Student: The target is RsfS, a bacterial ribosomal silencing factor. What is its binding site like?

Target sequence: MYVIMTSRTLARKLAKVIVDHKGQDIVVLDFRKHSGFTDFFVICSGTSDRHVKAITDALDEELIKLKEKPIGREGYSLGHWSVLDYGNVVVHIFHALERKYYRLDQLWYDIPRISFKDITV

Starting minibinder, 93 residues: MDKEEIKKLAEELKEVIRKLAEDKELSKEQKEIAKKLLKKLEESEEDVEEVVKEIQKIPDFRKLMLGPENAKYPEQVQKIIRIMREILRKANQ

In silico complex, binder last:
Amino acid sequence: MYVIMTSRTLARKLAKVIVDHKGQDIVVLDFRKHSGFTDFFVICSGTSDRHVKAITDALDEELIKLKEKPIGREGYSLGHWSVLDYGNVVVHIFHALERKYYRLDQLWYDIPRISFKDITV
Amino acid sequence: MDKEEIKKLAEELKEVIRKLAEDKELSKEQKEIAKKLLKKLEESEEDVEEVVKEIQKIPDFRKLMLGPENAKYPEQVQKIIRIMREILRKANQ
């Protein structure tokens, strides 16, 4: 049996993985009406370079289980800003100190945001 | 479909990518990606919207637009994405 997952469902599942691994300040940007590159950004912070890498590893493991094809992976080795590109969902994992410097979520201020505070059980 | 407006947007897109290809802050590899994309756009004549769709799927282009290096040129990244979106939107009218 093969189940096709929507980009919204994928973003939600990956946000859950981030919550389960103690990722902080989770923001989801909904690009579906604003970009052809992707449907969602999922943005979070880790408290250390090792925490950023651990969140990234957990996300990679979840995608293997979901049989999703990665397009790209950037920034993992330093743990400052790790990016996982899954096509319709792009995940950004920042070291918390680096997040304000790069201002990625401020760059896309006009993109609608979805809060995942309601996803926690 | 407004073919003249799409042509104008395509010229704007090429100009932004050309400036990116010459940006001193970009690495050699990033500049080569930008030059390759520019060449692909310059070779498109009537089907620029299909070329834009193809470009959006190229891993190297996505790396250039969505990865950690985009913090060095966020205005150009925004412009490229917004122009591409407008091209695709007008092509569907």

Tutor: The site spans a face of strands, neighbouring loops and a helical stretch, mixing aromatic and aliphatic side chains with acidic ones. All structures and binding effects here are computed, not measured. Each mutant is compared with the parent sequence, meaning the best binder so far.

Student: What do F61→Y and R62→S do in the binder's fourth helix?

Tutor: Predicted affinity falls sharply. In the parent sequence, both residues rest against target F37, and R62 also forms a salt bridge with target D85 and hydrogen bonds to the backbone of target F37 and G87. The mutant cannot be placed reliably. Serine probably lacks the reach and charge for those bonds, though the tyrosine may share the blame.

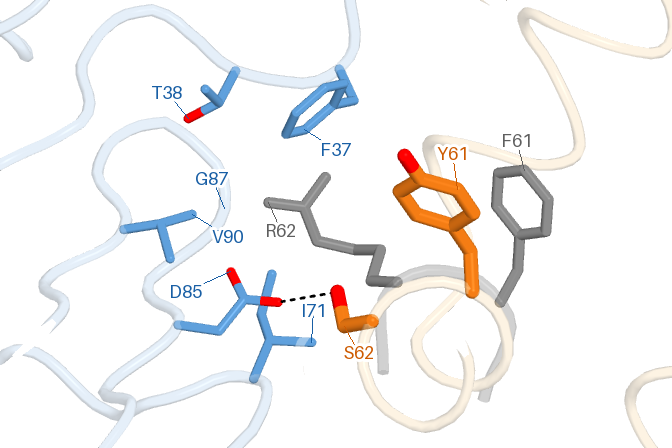
R62→S and F61→Y, with old side chains gray, new ones orange, and target residues including F37, D85 and G87 blue. The close-ups each come from a single predicted structure, whose polar contacts are dashed; the text follows the consensus of the predictions, so the two can differ.

Student: And R82→H with R85→K, in the sixth helix?

Tutor: The pair is predicted to be neutral, and the parent sequence stays. Binder position 82 loses its salt bridge to target D110. The lysine still leans on target H34 but drops the arginine's hydrogen bond to its backbone. Those polar links seem to add little, perhaps because water competes for them.

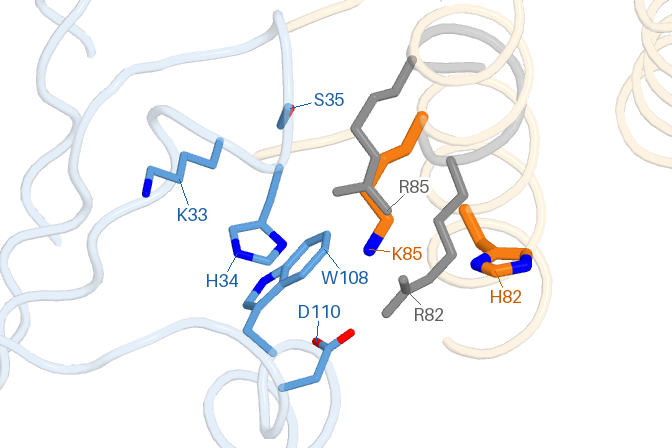
R85→K and R82→H beside target H34, W108 and D110.

Student: What about F61→Y with L66→A?

Tutor: This is expected to reduce affinity greatly. Binder L66, also in the fourth helix, normally sits against target F37, F41 and V90, and the mutant has no dependable binding mode. Alanine may leave that hydrophobic patch underfilled, but this pair cannot separate the two effects.

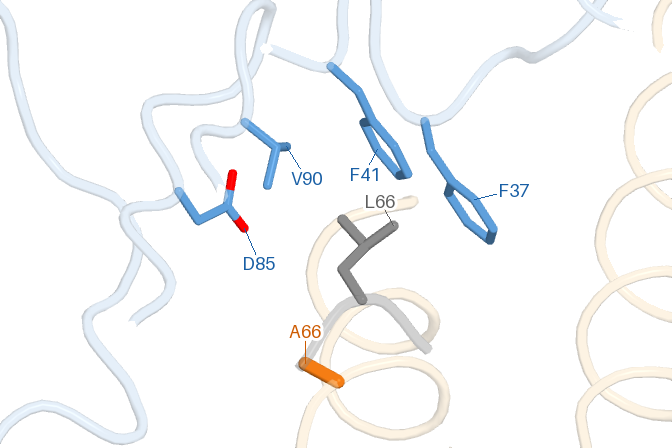
L66→A, overlaid on the parent pose, with target F37, F41 and V90.

Student: How do R62→K and K63→Y fare?

Tutor: They are predicted to be strongly deleterious, leaving the binder's position uncertain. The original residues form salt bridges with target D85 and E74, respectively. Tyrosine removes a positive charge, while lysine keeps one but lacks arginine's broad array of hydrogen bond donors. Either could matter.

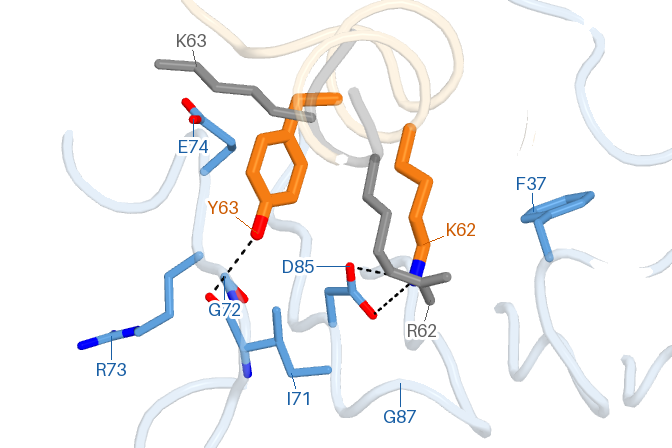
R62→K and K63→Y near target F37, E74 and D85.

Student: Suppose R62→T comes with G67→E?

Tutor: Predicted affinity falls steeply, and no convincing complex emerges. Binder G67 lies in a loop that just grazes target W81 and V83. Glutamate might crowd or strain that turn, while threonine is probably too short to reach target D85.

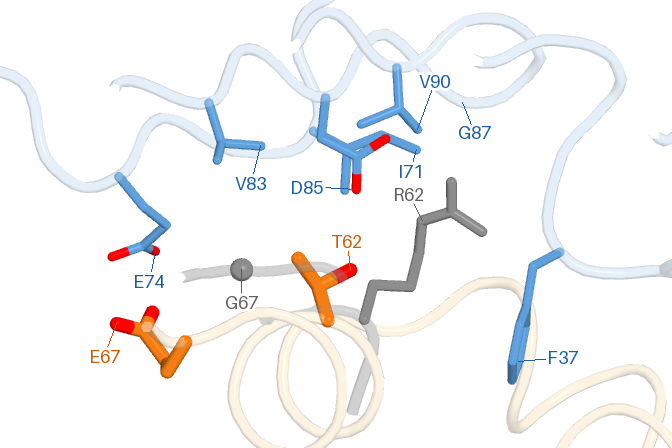
R62→T and G67→E, overlaid on the parent pose, with target E74, V83 and D85.

Student: What happens with F61→L and R62→L?

Tutor: They are expected to reduce affinity severely. Leucines could in principle cover target F37 as the old residues do, yet the binder finds no reliable placement. A plausible cost is the loss of arginine's polar bonds, which a hydrocarbon side chain cannot make.

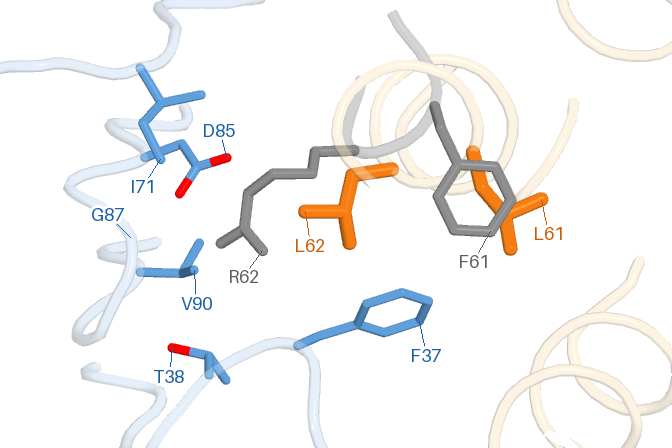
R62→L and F61→L, overlaid on the parent pose, with target F37, I71 and D85.

Student: And L66→A by itself?

Tutor: Even alone it is predicted to be highly deleterious, with no trustworthy pose. It is therefore enough to account for the earlier result with F61→Y. The likely reason is that a methyl group cannot span target F37, F41 and V90 as leucine does.

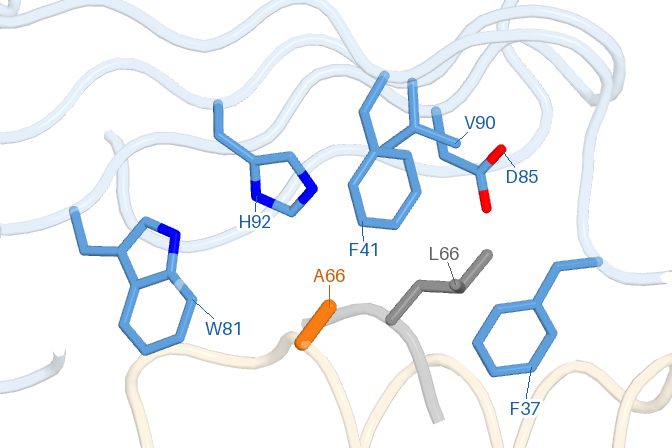
L66→A with target F37, F41 and V90.

Student: What does R62→F do alone?

Tutor: Predicted affinity falls, though less drastically. The binder adopts a different pose, where phenylalanine lies among target F41, W81, H92, L104, L107 and W108. These new contacts apparently do not repay the loss of the original arrangement, including arginine's bonds to target D85 and the nearby backbone.

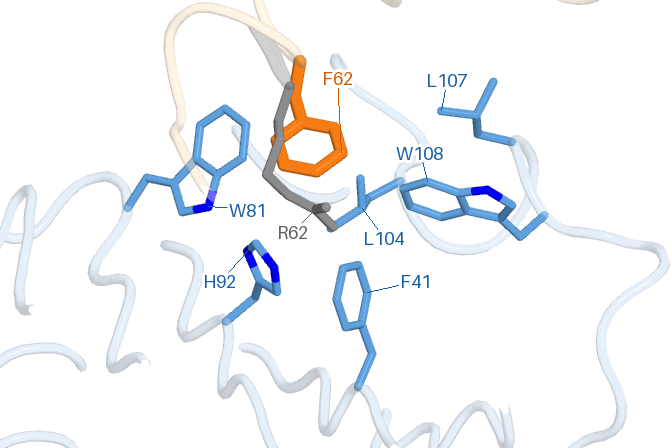
R62→F, with the old binder overlaid on the new pose, among target F41, W81 and W108.

Student: How about P59→L with R62→G?

Tutor: That mutant is expected to reduce affinity greatly, and its placement is unresolved. In the parent sequence, P59 of the fourth helix touches target I71. Leucine reshapes that residue, while glycine removes every side-chain interaction of binder R62 and may loosen the helix.

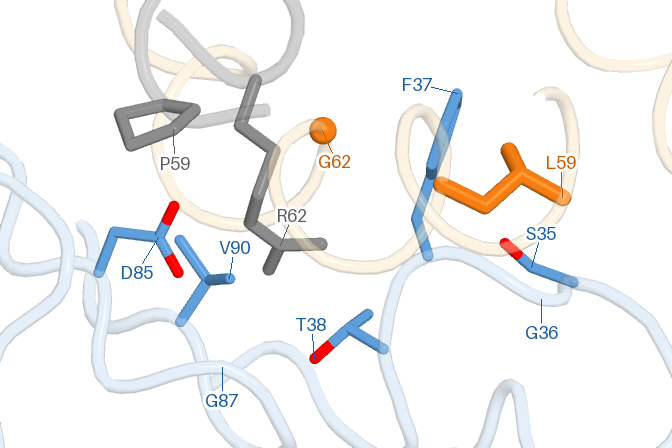
R62→G and P59→L, overlaid on the parent pose, with target G36, F37 and D85.

Student: And R62→P with I81→R?

Tutor: Predicted affinity falls a long way, with no credible pose. Proline can disrupt a helix, besides removing arginine's bonds. Binder I81, in the sixth helix, lies against target F37 and W108, where a long charged side chain may fit poorly.

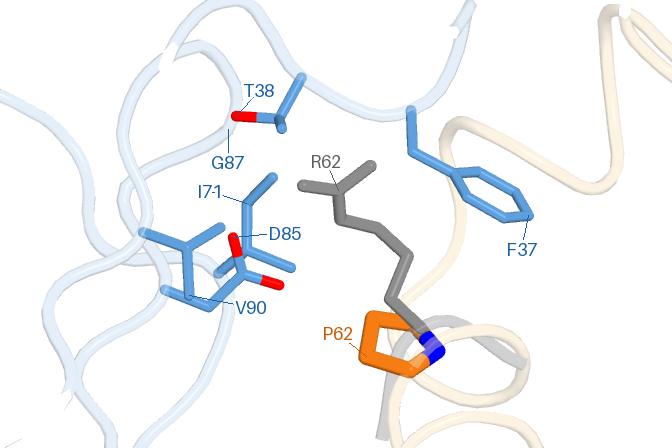
R62→P, overlaid on the parent pose, with target F37, D85 and G87.

Student: What follows from R62→N and P74→V?

Tutor: The combination is predicted to be strongly deleterious and gives no settled complex. Asparagine can donate hydrogen bonds but is short and uncharged. Binder P74 meets target L107 from the sixth helix, so valine could disturb that contact too.

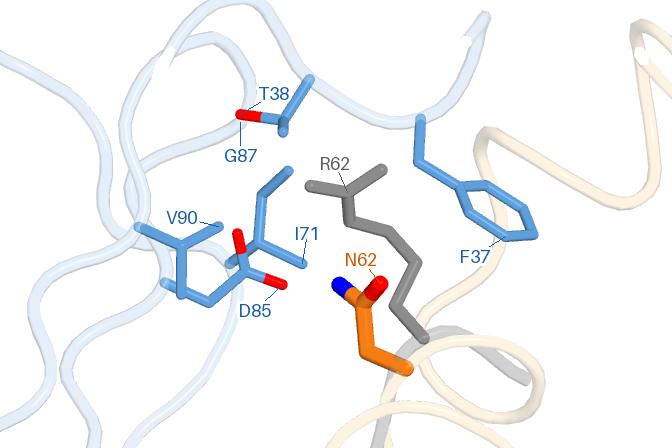
R62→N, overlaid on the parent pose, with target F37, D85 and G87.

Student: What about P59→E and P68→L?

Tutor: Predicted affinity falls sharply, and the binding mode becomes unclear. Binder P59 normally contacts target I71, while P68, in the fifth helix, nestles against target E74, W81 and V83. These compact, rigid rings may set the local backbone shape as well as supply contact.

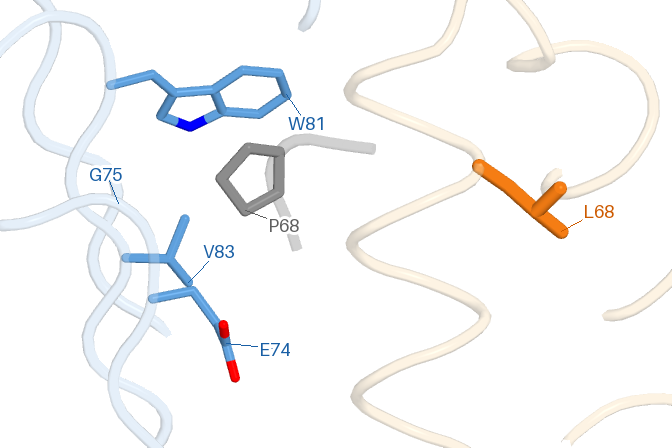
P68→L, overlaid on the parent pose, with target E74, W81 and V83.

Student: And R62→K with V77→L?

Tutor: They are expected to reduce affinity greatly, again without a reliable pose. Binder V77 has no persistent target contact, which strengthens the suspicion that charge alone cannot replace R62. Still, leucine could upset the binder's own packing.

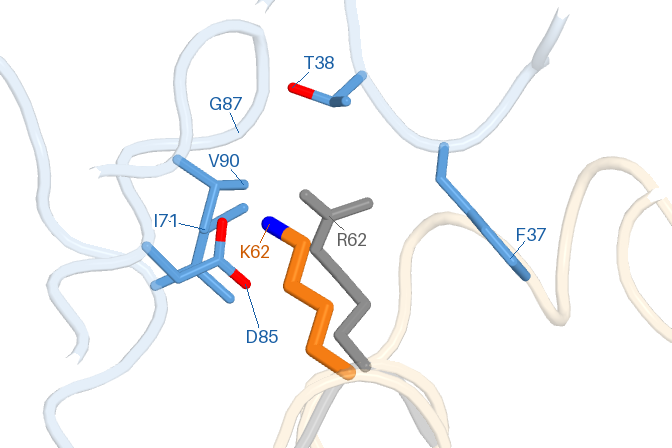
R62→K, overlaid on the parent pose, with target F37, D85 and G87.

Student: What do R82→Y and R85→N give?

Tutor: Predicted affinity rises, and this mutant becomes the parent sequence. Tyrosine trades the salt bridge with target D110 for a hydrogen bond and lays its ring against target W108. Asparagine contacts both target H34 and S35 and hydrogen bonds to their backbone, where arginine engages only H34. Binder L66 also gains contact with target D85. The earlier histidine and lysine add no contacts, so the extra packing and bonding plausibly explain the difference, though neither substitution can take sole credit.

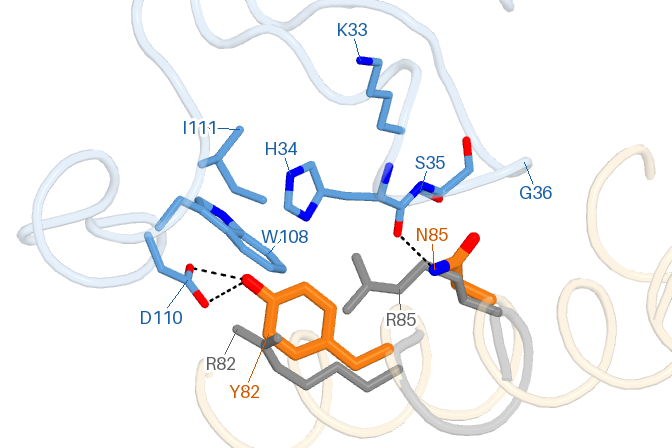
R85→N and R82→Y with target H34, S35, W108 and D110.

Student: From there, what about L66→E and P74→M?

Tutor: The pair is predicted to be deleterious, and the pose changes. Binder position 66 leaves target F41, D85 and V90, with glutamate instead touching target F37 and W108 and hydrogen bonding to H34 and W108. Methionine loses proline's contact with target L107 and only skims the strands. A carboxylate is probably unwelcome on a hydrophobic patch beside acidic target D85.

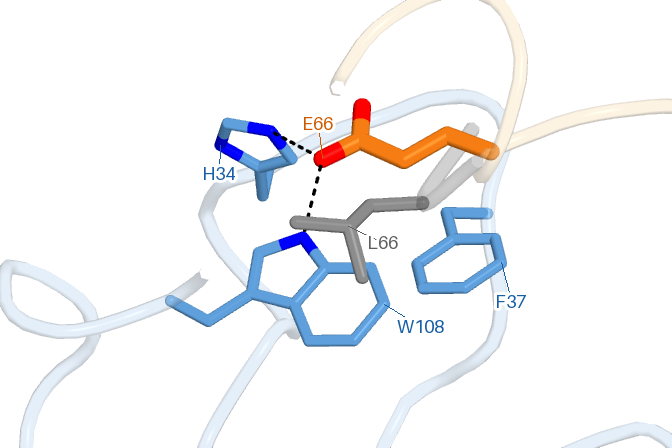
L66→E, with the old binder overlaid on the new pose, near target H34, F37 and W108.

Student: How does I81→T fare?

Tutor: It is expected to enhance affinity and is carried forward. Threonine touches target F37 and W108 just as isoleucine does, while binder R62 stops packing against target F37, and binder L66 against target D85. The contacts do not explain the gain, though a smaller, more polar residue might suit this spot beside the target's loop.

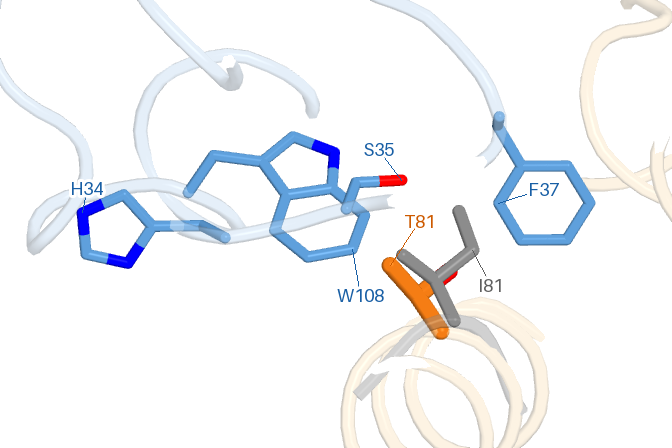
I81→T with target S35, F37 and W108.

Student: What about N70→G with Q76→N?

Tutor: Predicted affinity falls steeply. Binder N70, in the fifth helix, only brushes target W81, and glycine loses that touch. Position 76, in the sixth helix, has no lasting target contact before or after. Elsewhere, binder Y82 loses target W108, D110 and I111, although binder K63 gains a salt bridge to target E74 and binder A71 reaches target W81. The damage may be indirect, through a shift of the sixth helix.

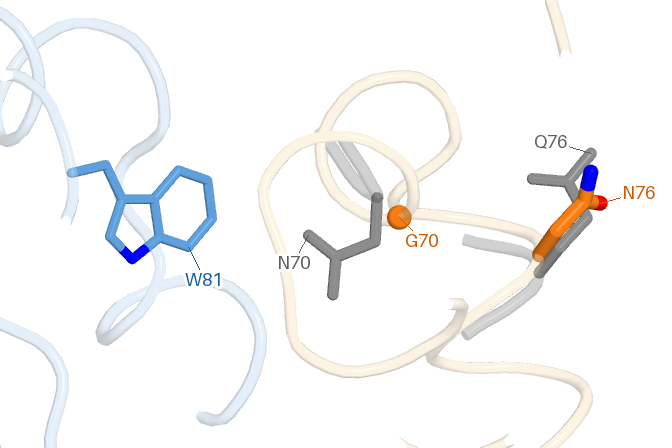
N70→G and Q76→N with target W81.

Student: And A71→Y with Q76→N?

Tutor: This is expected to reduce affinity. In the parent sequence, A71 of the fifth helix touches target Y102, and tyrosine adds target W81 and L104. Binder R62 regains packing against target F37, but binder P59 loses target I71. The new asparagine stays off the target, so the contacts offer no clear explanation.

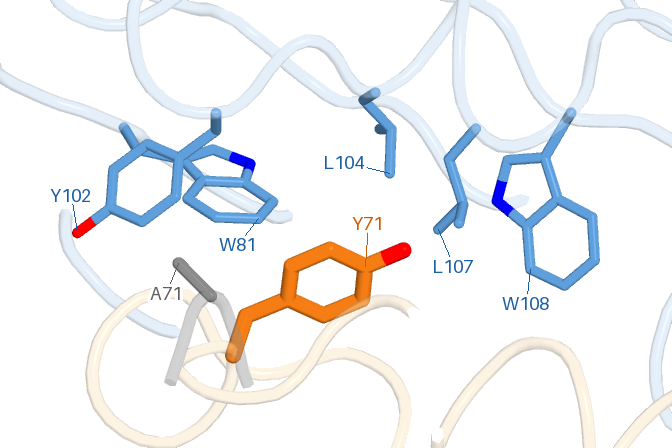
A71→Y with target W81, Y102 and L104.

Student: What happens when N70→G accompanies A71→Y?

Tutor: Together they are predicted to be beneficial, and both are kept. Binder Y71 gives up alanine's contact with target Y102, settles against target W81, L104 and L107, and hydrogen bonds to target W108. That may outweigh what is lost: binder P68 against target V83, binder T81 against target F37, and binder Y82's hydrogen bond to target D110. Glycine might help the ring find its place. Both losing pairs contain Q76→N, making it the suspect, but none of these substitutions appears alone.

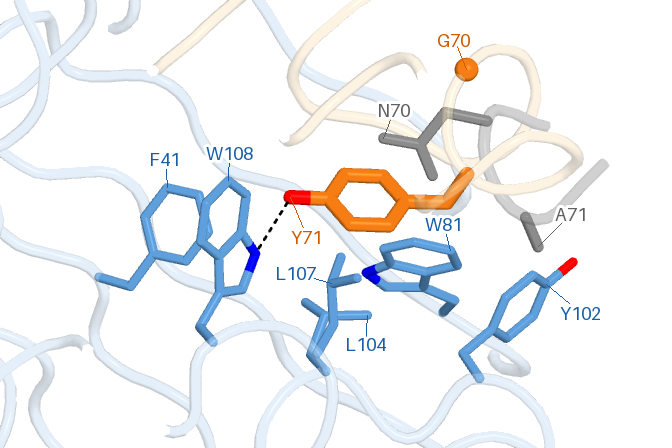
A71→Y and N70→G with target W81, L104, L107 and W108.

Student: Which design is best overall?

Tutor: That one, carrying N70→G, A71→Y, I81→T, R82→Y and R85→N. Its predicted affinity is far above the starting design's, and its interface is modelled with confidence.

Final sequence: MDKEEIKKLAEELKEVIRKLAEDKELSKEQKEIAKKLLKKLEESEEDVEEVVKEIQKIPDFRKLMLGPEGYKYPEQVQKITYIMNEILRKANQ

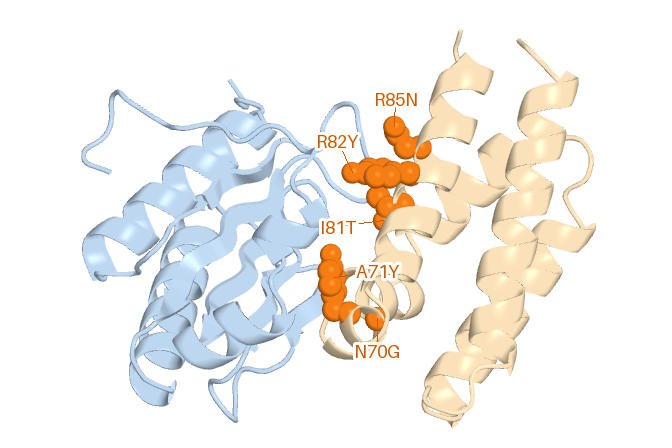
The whole final complex, with the target pale blue, the binder pale orange, and side chains that differ from the start as orange spheres.

Student: So what does this target want from a binder?

Tutor: The predictions favor arginine at binder position 62, bonding to target D85 and the backbone of F37 and G87, and a hydrophobic leucine at 66 against target F41. Around these, binder F61 and M65 cover target F37, binder P68 meets target W81, and binder P74 and Q78 engage target L107, though their separate contributions are unknown.

They also favor threonine at binder position 81 beside target W108, and two pairs: glycine 70 with tyrosine 71, whose ring reaches the target's helical patch, and tyrosine 82 with asparagine 85, which meet target W108 and the loop backbone around S35, respectively. They argue against replacing binder R62, even with lysine, and against shrinking or charging L66. More tentatively, they favor leaving Q76 and the binder's prolines 59, 68 and 74 alone.